Biochemist: Which surface does this 63-residue minibinder cover on its target, 6-pyruvoyltetrahydropterin synthase from Emiliania huxleyi?

Target: MEPTSSAEDAGVYSVSVRGRAQIAHSFKGELFGAAQALHGCTYVVDAVCRGVQLQAGANYLVDICAAESALKAALARYDRRNLDDLAEFAGDNTTCERVARAVWERVAAALPRPPALASLQIVVRESDVARVEYERSLGASD

Starting binder: QSLREEIEEFFRAYPDASKSDLKVMALIFAQKFKSKEEYKEFKREFPEFAEVLESDDDFKRFR

Predicted complex (target, then binder):
């Protein structure tokens, strides 16, 4: 067996940026009870970039300003919108899980992709007692 | 942060808020009222916001 590389003791860098989106939506299905009626929600959203190596020269994992801008642009698509009106979500209940994946896709498309950047996690909070996370590797595109 | 502070922050951030913007925010804030008295005070202070709530079919429950 080839040894795992020097990564056995390597730390993981995480760079996190935060934004908000204020939305309206409704859910289909009796299990959703009151949420079947149109209602509003404030999402607090983190984009967490992860990797084990810093970029040569700059000595950061990813440009924080670029990550912040990517998240803000993604959330601006949804901010102050009724998500039921967005074709992107047609046929889907816009649960925190579904929103987390949608934000992930938009942030991933907008992020700079240095080789050091290994993964992106989106964390969606609609309250201070629960959160939803969606995380995927970014490494295959580099 | 109190509900009043949140509403004031919204109007500072979006002084040209569209009627569509106001609908979304109305849904968020309306869920936070605990009583009819609290809504009546809000309506007195932010009449333009209450007007959107009361004029839209999606918000008729406040009439």
């Amino acid at each position: 067996m080839e040894p795992t590389s020097s990564a056995e003791d390597a730390g993981v860098y995480s760079v996190s940026v935060r934004g908000r989106a204020q939305i309206a939506h409704s859910f289909k299905g009796e299990l959703f009870g009151a949420a079947q009626a149109l209602h509003g929600c404030t999402y607090v959203v983190d984009a967490v970039c992860r990797g084990v190596q810093l970029q040569a020269g700059a000595n950061y994992l990813v440009d924080i300003c670029a990550a912040e801008s990517a998240l803000k642009a993604a959330l601006a698509r949804y901010d102050r919108r009724n998500l039921d009106d967005l074709a992107e979500f047609a046929g889907d209940n816009t649960t925190c899980e579904r929103v987390a994946r949608a934000v992930w896709e938009r942030v991933a498309a907008a992020l700079p992709r240095p080789p050091a950047l290994a993964s992106l996690q989106i964390v969606v909070r609609e309250s201070d007692v629960a959160r939803v996370e969606y995380e995927r590797s970014l490494g295959a595109s580099d | 942060q109190s509900l009043r502070e949140e509403i004031e922050e919204f109007f500072r951030a979006y002084p040209d808020a569209s009627k569509s913007d106001l609908k979304v925010m109305a849904l968020i804030f309306a869920q936070k009222f605990k009583s009819k008295e609290e809504y009546k005070e809000f309506k007195r202070e932010f009449p333009e916001f209450a007007e959107v709530l009361e004029s839209d079919d999606d918000f008729k429950r406040f009439r």

Structural biologist: It covers target strand residues Gln22 to Ala24 and His39 to Cys41, plus loop residues Leu38 and Asp79 to Arg81, mostly with its second helix. The structures and binding effects discussed here are computed predictions, not measurements.

Biochemist: Take methionine in place of binder Val24, which sits on the second helix against target Ile23, Ala24, Arg80 and Arg81. Does that favour or disfavour binding?

Structural biologist: It is predicted to disfavour binding relative to the starting design. No reliable bound arrangement emerges; perhaps the longer side chain crowds this spot.

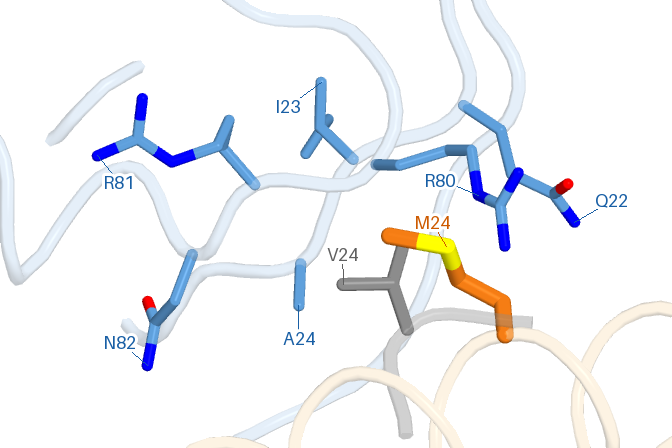
Methionine in place of binder Val24 near target Ile23, Ala24, Arg80 and Arg81, with the old side chain gray, the new orange and target residues blue. Dashes in these pictures mark polar contacts in a single prediction; only those that persist from model to model count as bonds in the text.

Biochemist: Binder Asp21, on the same helix, forms a salt bridge with target Arg80. With tryptophan in its place, does the binder hold on differently?

Structural biologist: Yes, its predicted hold is far weaker, and its placement becomes uncertain. A bulky, neutral ring cannot pair charges with arginine, which probably explains the loss.

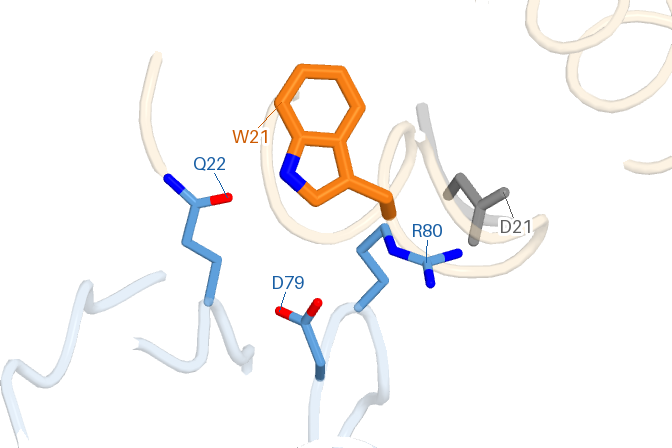
Tryptophan in place of binder Asp21, overlaid on the earlier pose, with target Gln22, Asp79 and Arg80.

Biochemist: Evaluate methionine in place of binder Arg61, which grazes target Leu38 from the fifth helix: better, worse or equivalent?

Structural biologist: A worse binder, by prediction, with no dependable docking position. So faint an original contact does little to explain that.

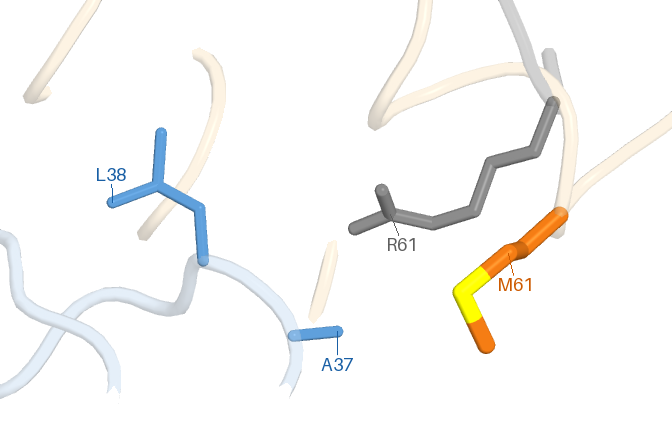
Methionine in place of binder Arg61, overlaid on the earlier pose, with target Ala37 and Leu38.

Biochemist: Binder Gln31, on the second helix, hydrogen-bonds to the backbone of target Gly40. Does asparagine in its place favour binding?

Structural biologist: It disfavours modelled binding, and the complex is left ill defined. Asparagine keeps the amide but is one carbon shorter, so it may not reach that backbone.

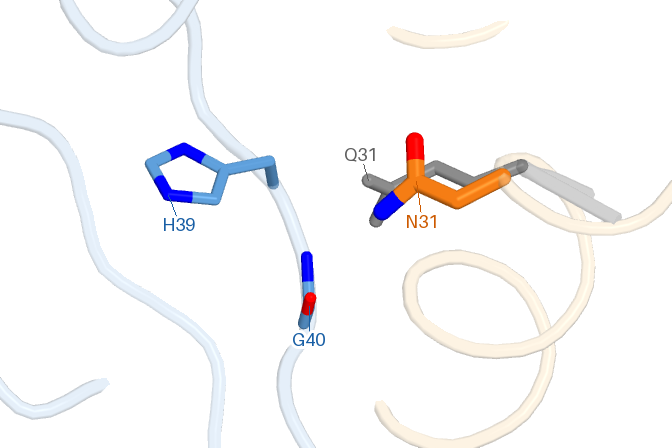
Asparagine in place of binder Gln31, overlaid on the earlier pose, with target His39 and Gly40.

Biochemist: Does the hold change with alanine in place of binder Val24, the residue against target Ile23, Ala24, Arg80 and Arg81?

Structural biologist: Yes, the binder is expected to lose hold. Where it sits becomes unclear, and a lone methyl group probably leaves the space underfilled.

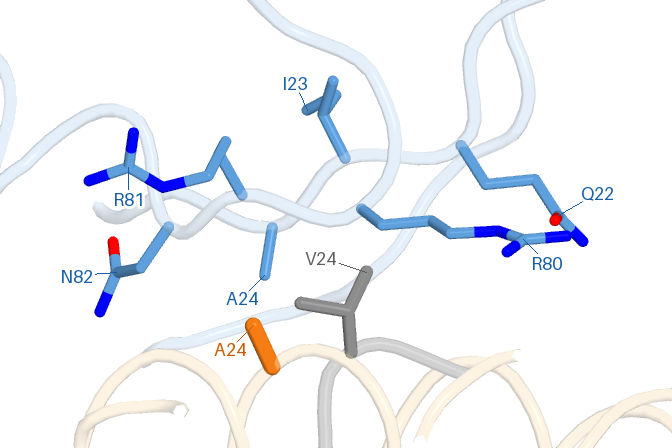
Alanine in place of binder Val24, with target Ile23, Ala24, Arg80 and Arg81.

Biochemist: Binder Ala30, on the second helix, makes no lasting contact with the target. Is valine in its place better, worse or equivalent?

Structural biologist: A far better predicted binder, and this variant becomes the current lead. Valine makes no lasting contact either, but neighbouring Gln31 now rests against target His39 and Gly40. The effect looks indirect: extra hydrophobic bulk may improve packing within the binder and settle this helix.

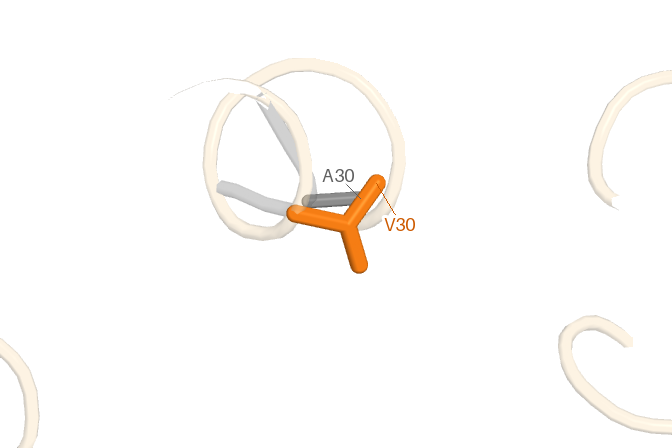
Valine in place of binder Ala30, with no target residue close enough to show.

Biochemist: With Val30 carried forward, does glutamate in place of binder Asp21, the salt-bridge partner of target Arg80, favour or disfavour binding?

Structural biologist: It favours predicted binding, so the current lead now carries Glu21 and Val30. Both the salt bridge and the packing against Arg80 persist. The longer side chain may let the charges meet more comfortably.

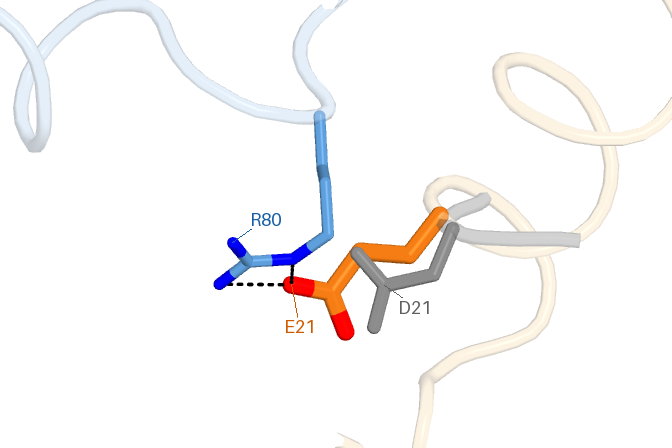
Glutamate in place of binder Asp21, with target Arg80.

Biochemist: Binder Gln31 now touches target His39 and Gly40 and bonds to the latter's backbone. Does leucine in its place alter the hold?

Structural biologist: Yes, the computed hold is weaker than the current lead's. Leucine still touches Gly40 but loses His39 and the hydrogen bond. Taken with asparagine, this suggests the position needs both reach and a polar tip.

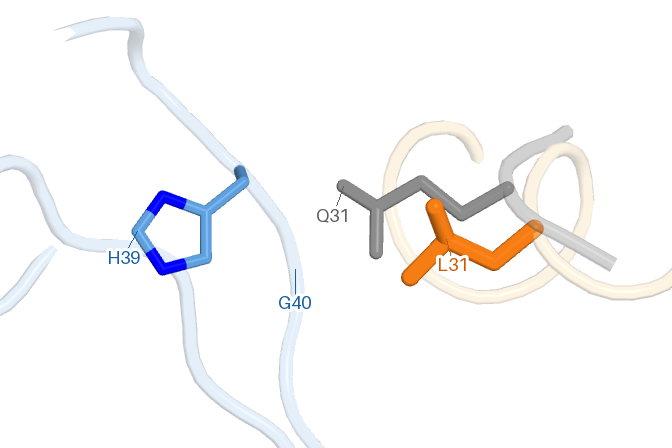
Leucine in place of binder Gln31, with target His39 and Gly40.

Biochemist: How would you rate tyrosine in place of binder Ile28, which meets target Gln22 and Gly40 from the second helix?

Structural biologist: A far worse binder in the prediction. Tyrosine only brushes target Gln22 and Thr42, so its ring is probably too large to lie snugly on these strands.

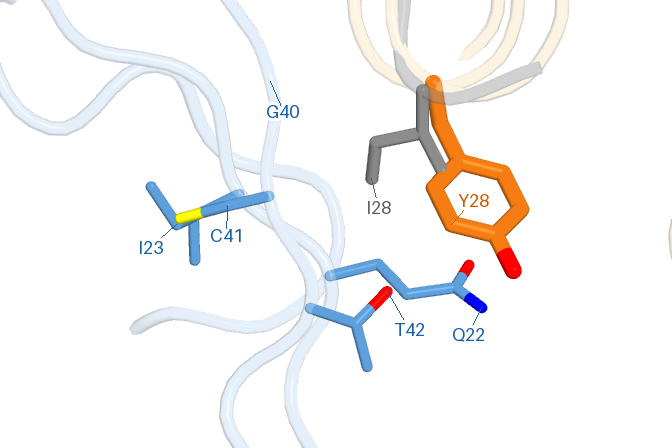
Tyrosine in place of binder Ile28, with target Gln22, Gly40 and Thr42.

Biochemist: Binder Phe10, on the first helix, just skims target Arg80. Does leucine in its place help or hinder binding?

Structural biologist: It is predicted to hinder binding greatly. Leucine grazes target Gln22, and binder Leu27 gains contact with target Gly40. However, binder Met25 leaves Gln22, and binder Arg61 loses the hydrogen bond it makes to target Leu38 in the current lead. The phenylalanine ring may brace the binding face from within.

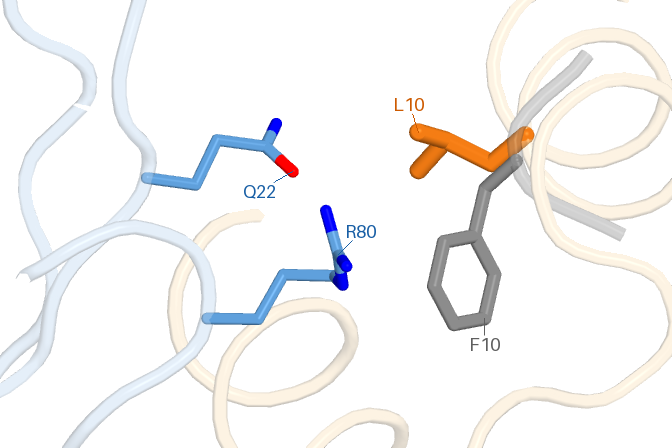
Leucine in place of binder Phe10, with target Gln22 and Arg80.

Biochemist: With isoleucine in place of binder Val24, still nestled among target Ile23, Ala24, Arg80 and Arg81, is the grip any different?

Structural biologist: Yes, the modelled grip weakens, although isoleucine keeps those contacts and adds target Asn82. Since methionine and alanine also fare worse, the space seems sized for valine.

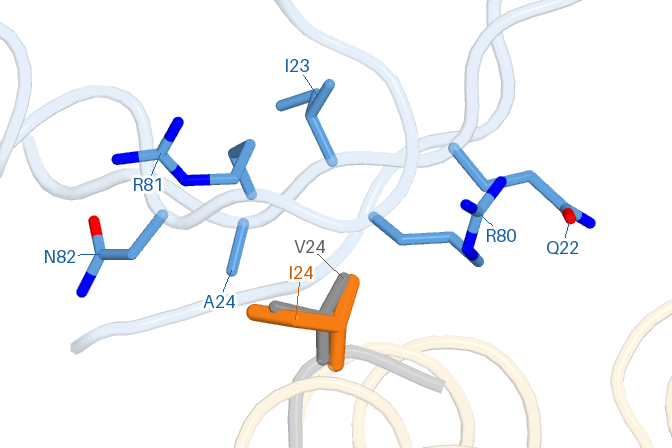
Isoleucine in place of binder Val24, with target Ile23, Ala24 and Arg80 to Asn82.

Biochemist: Binder Tyr14, in a loop, leans on target Arg80 and hydrogen-bonds to it. Is phenylalanine in its place better, worse or equivalent?

Structural biologist: About equivalent, as predicted, so the current lead keeps tyrosine. The hydrogen bond goes while the ring stays against Arg80, suggesting that the hydroxyl adds little.

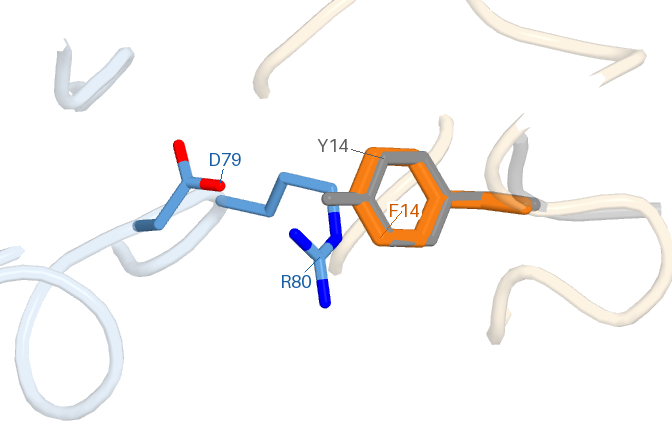
Phenylalanine in place of binder Tyr14, with target Asp79 and Arg80.

Biochemist: Does glutamate in place of binder Asp58, which lies against target Leu38 from the fifth helix, favour binding?

Structural biologist: It disfavours computed binding. Glutamate still meets Leu38, but binder Gln31 loses contact with target His39. The charge is unchanged, so the added length may nudge the binder out of position.

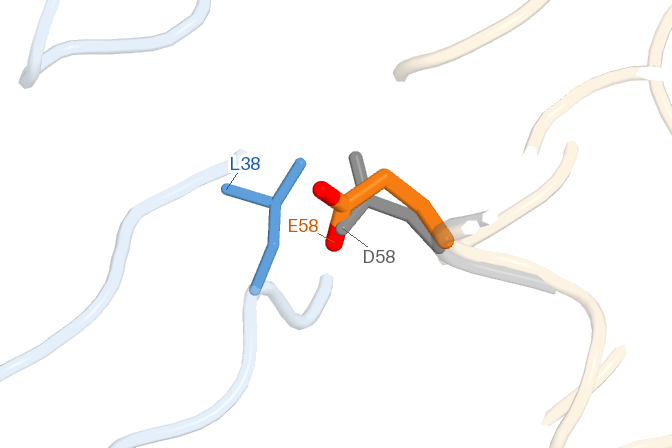
Glutamate in place of binder Asp58, with target Leu38.

Biochemist: Binder Arg61 hydrogen-bonds to the backbone of target Leu38. With leucine in its place, does the binder hold on differently?

Structural biologist: Yes, it is predicted to lose hold. The leucine has no persistent target contact, and binder Gln31 loses its packing against target His39 and Gly40. Neither leucine nor methionine offers a side-chain hydrogen-bond donor, which may be what this position needs.

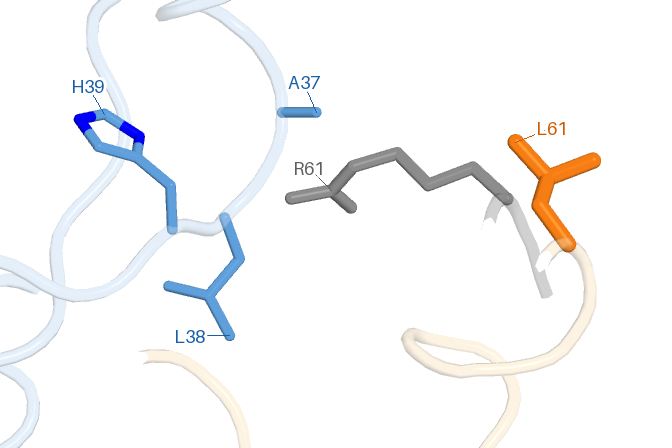
Leucine in place of binder Arg61, with target Ala37, Leu38 and His39.

Biochemist: Evaluate threonine in place of binder Ile28, the residue resting on target Gln22 and Gly40.

Structural biologist: A far worse predicted binder. Threonine keeps both contacts and adds target Cys41, while binder Glu6 gains a hydrogen bond to Gln22. Yet binder Gln31 parts from target His39, and binder Asp58 from target Leu38. As with tyrosine, the likely problem is losing isoleucine's nonpolar shape.

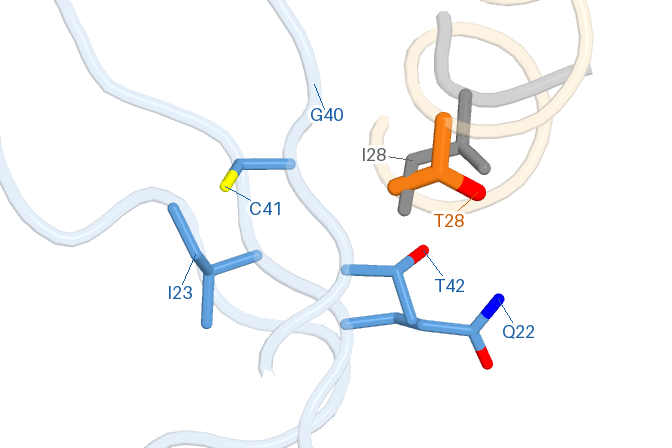
Threonine in place of binder Ile28, with target Gln22, Gly40 and Cys41.

Biochemist: Is binding favoured or disfavoured by lysine in place of binder Asp58, which contacts target Leu38?

Structural biologist: Strongly disfavoured, the prediction says. Lysine finds no stable partner on the target, binder Gln31 loses its packing against target His39 and Gly40, and binder Arg61 loses its bond to Leu38. A longer, positive side chain might repel nearby Arg61 and unsettle this edge.

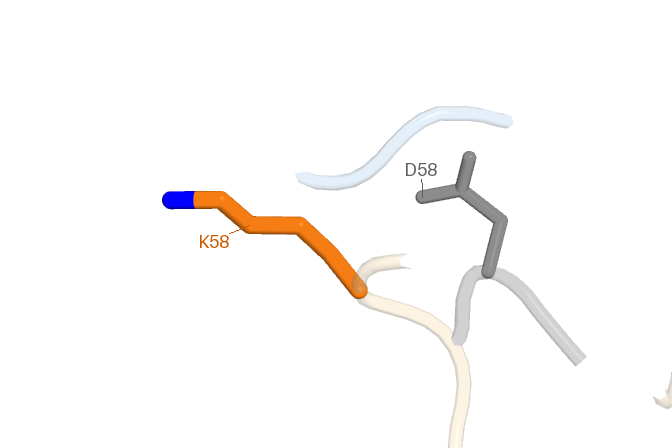
Lysine in place of binder Asp58, with the old binder overlaid on the new pose and no target residue close enough to show.

Biochemist: Binder Met25, on the second helix, touches target Gln22 and Arg80. Does threonine in its place change the hold?

Structural biologist: Yes, the expected hold is weaker. Threonine hydrogen-bonds to Arg80 but gives up methionine's packing. Binder Tyr14 switches its hydrogen bond from Arg80 to target Asp79, and binder Glu21 loses its salt bridge. The new bonds apparently cannot repay those losses.

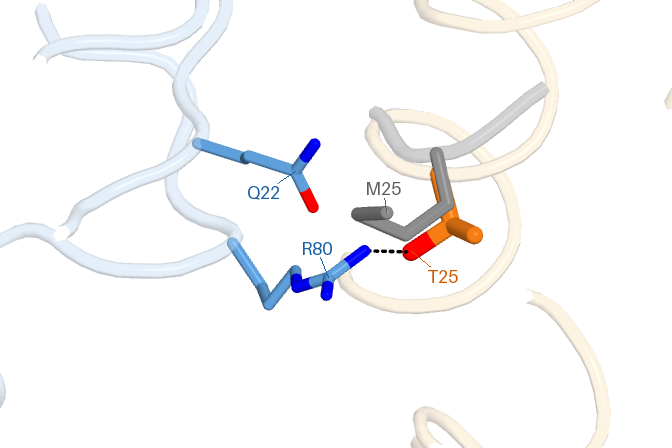
Threonine in place of binder Met25, with target Gln22 and Arg80.

Biochemist: Which design comes out best overall?

Structural biologist: The one with two replacements, valine in place of Ala30 and glutamate in place of Asp21. It is predicted to bind far better than the start, with a confidently modelled interface.

Its sequence: QSLREEIEEFFRAYPDASKSELKVMALIFVQKFKSKEEYKEFKREFPEFAEVLESDDDFKRFR

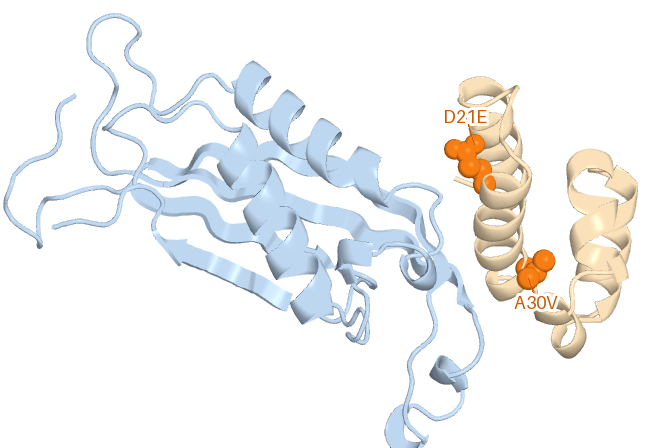
The whole complex, with the target pale blue, the binder pale orange, and binder Glu21 and Val30 as orange spheres.

Biochemist: What does this target want from a binder?

Structural biologist: The predictions favour a helix with closely fitted nonpolar side chains: binder Val24 against target Ile23 and Ala24, and binder Ile28 against target Gln22 and Gly40. Around target Arg80, they favour a long acidic side chain at binder position 21, methionine at 25 and an aromatic ring at 14, hydroxyl optional. Long hydrogen-bonding side chains, binder Gln31 and Arg61, reach the target backbone at Gly40 and Leu38, while binder Leu27 and Asp58 also meet Leu38. Binder Val30 and Phe10 seem to support this face indirectly.

They argue against resizing binder Val24, putting a ring or small polar residue at 28, shortening Gln31, lengthening Asp58 or reversing its charge, and removing the polar tips at 21, 31 or 61. An added contact alone is no sign of better predicted binding.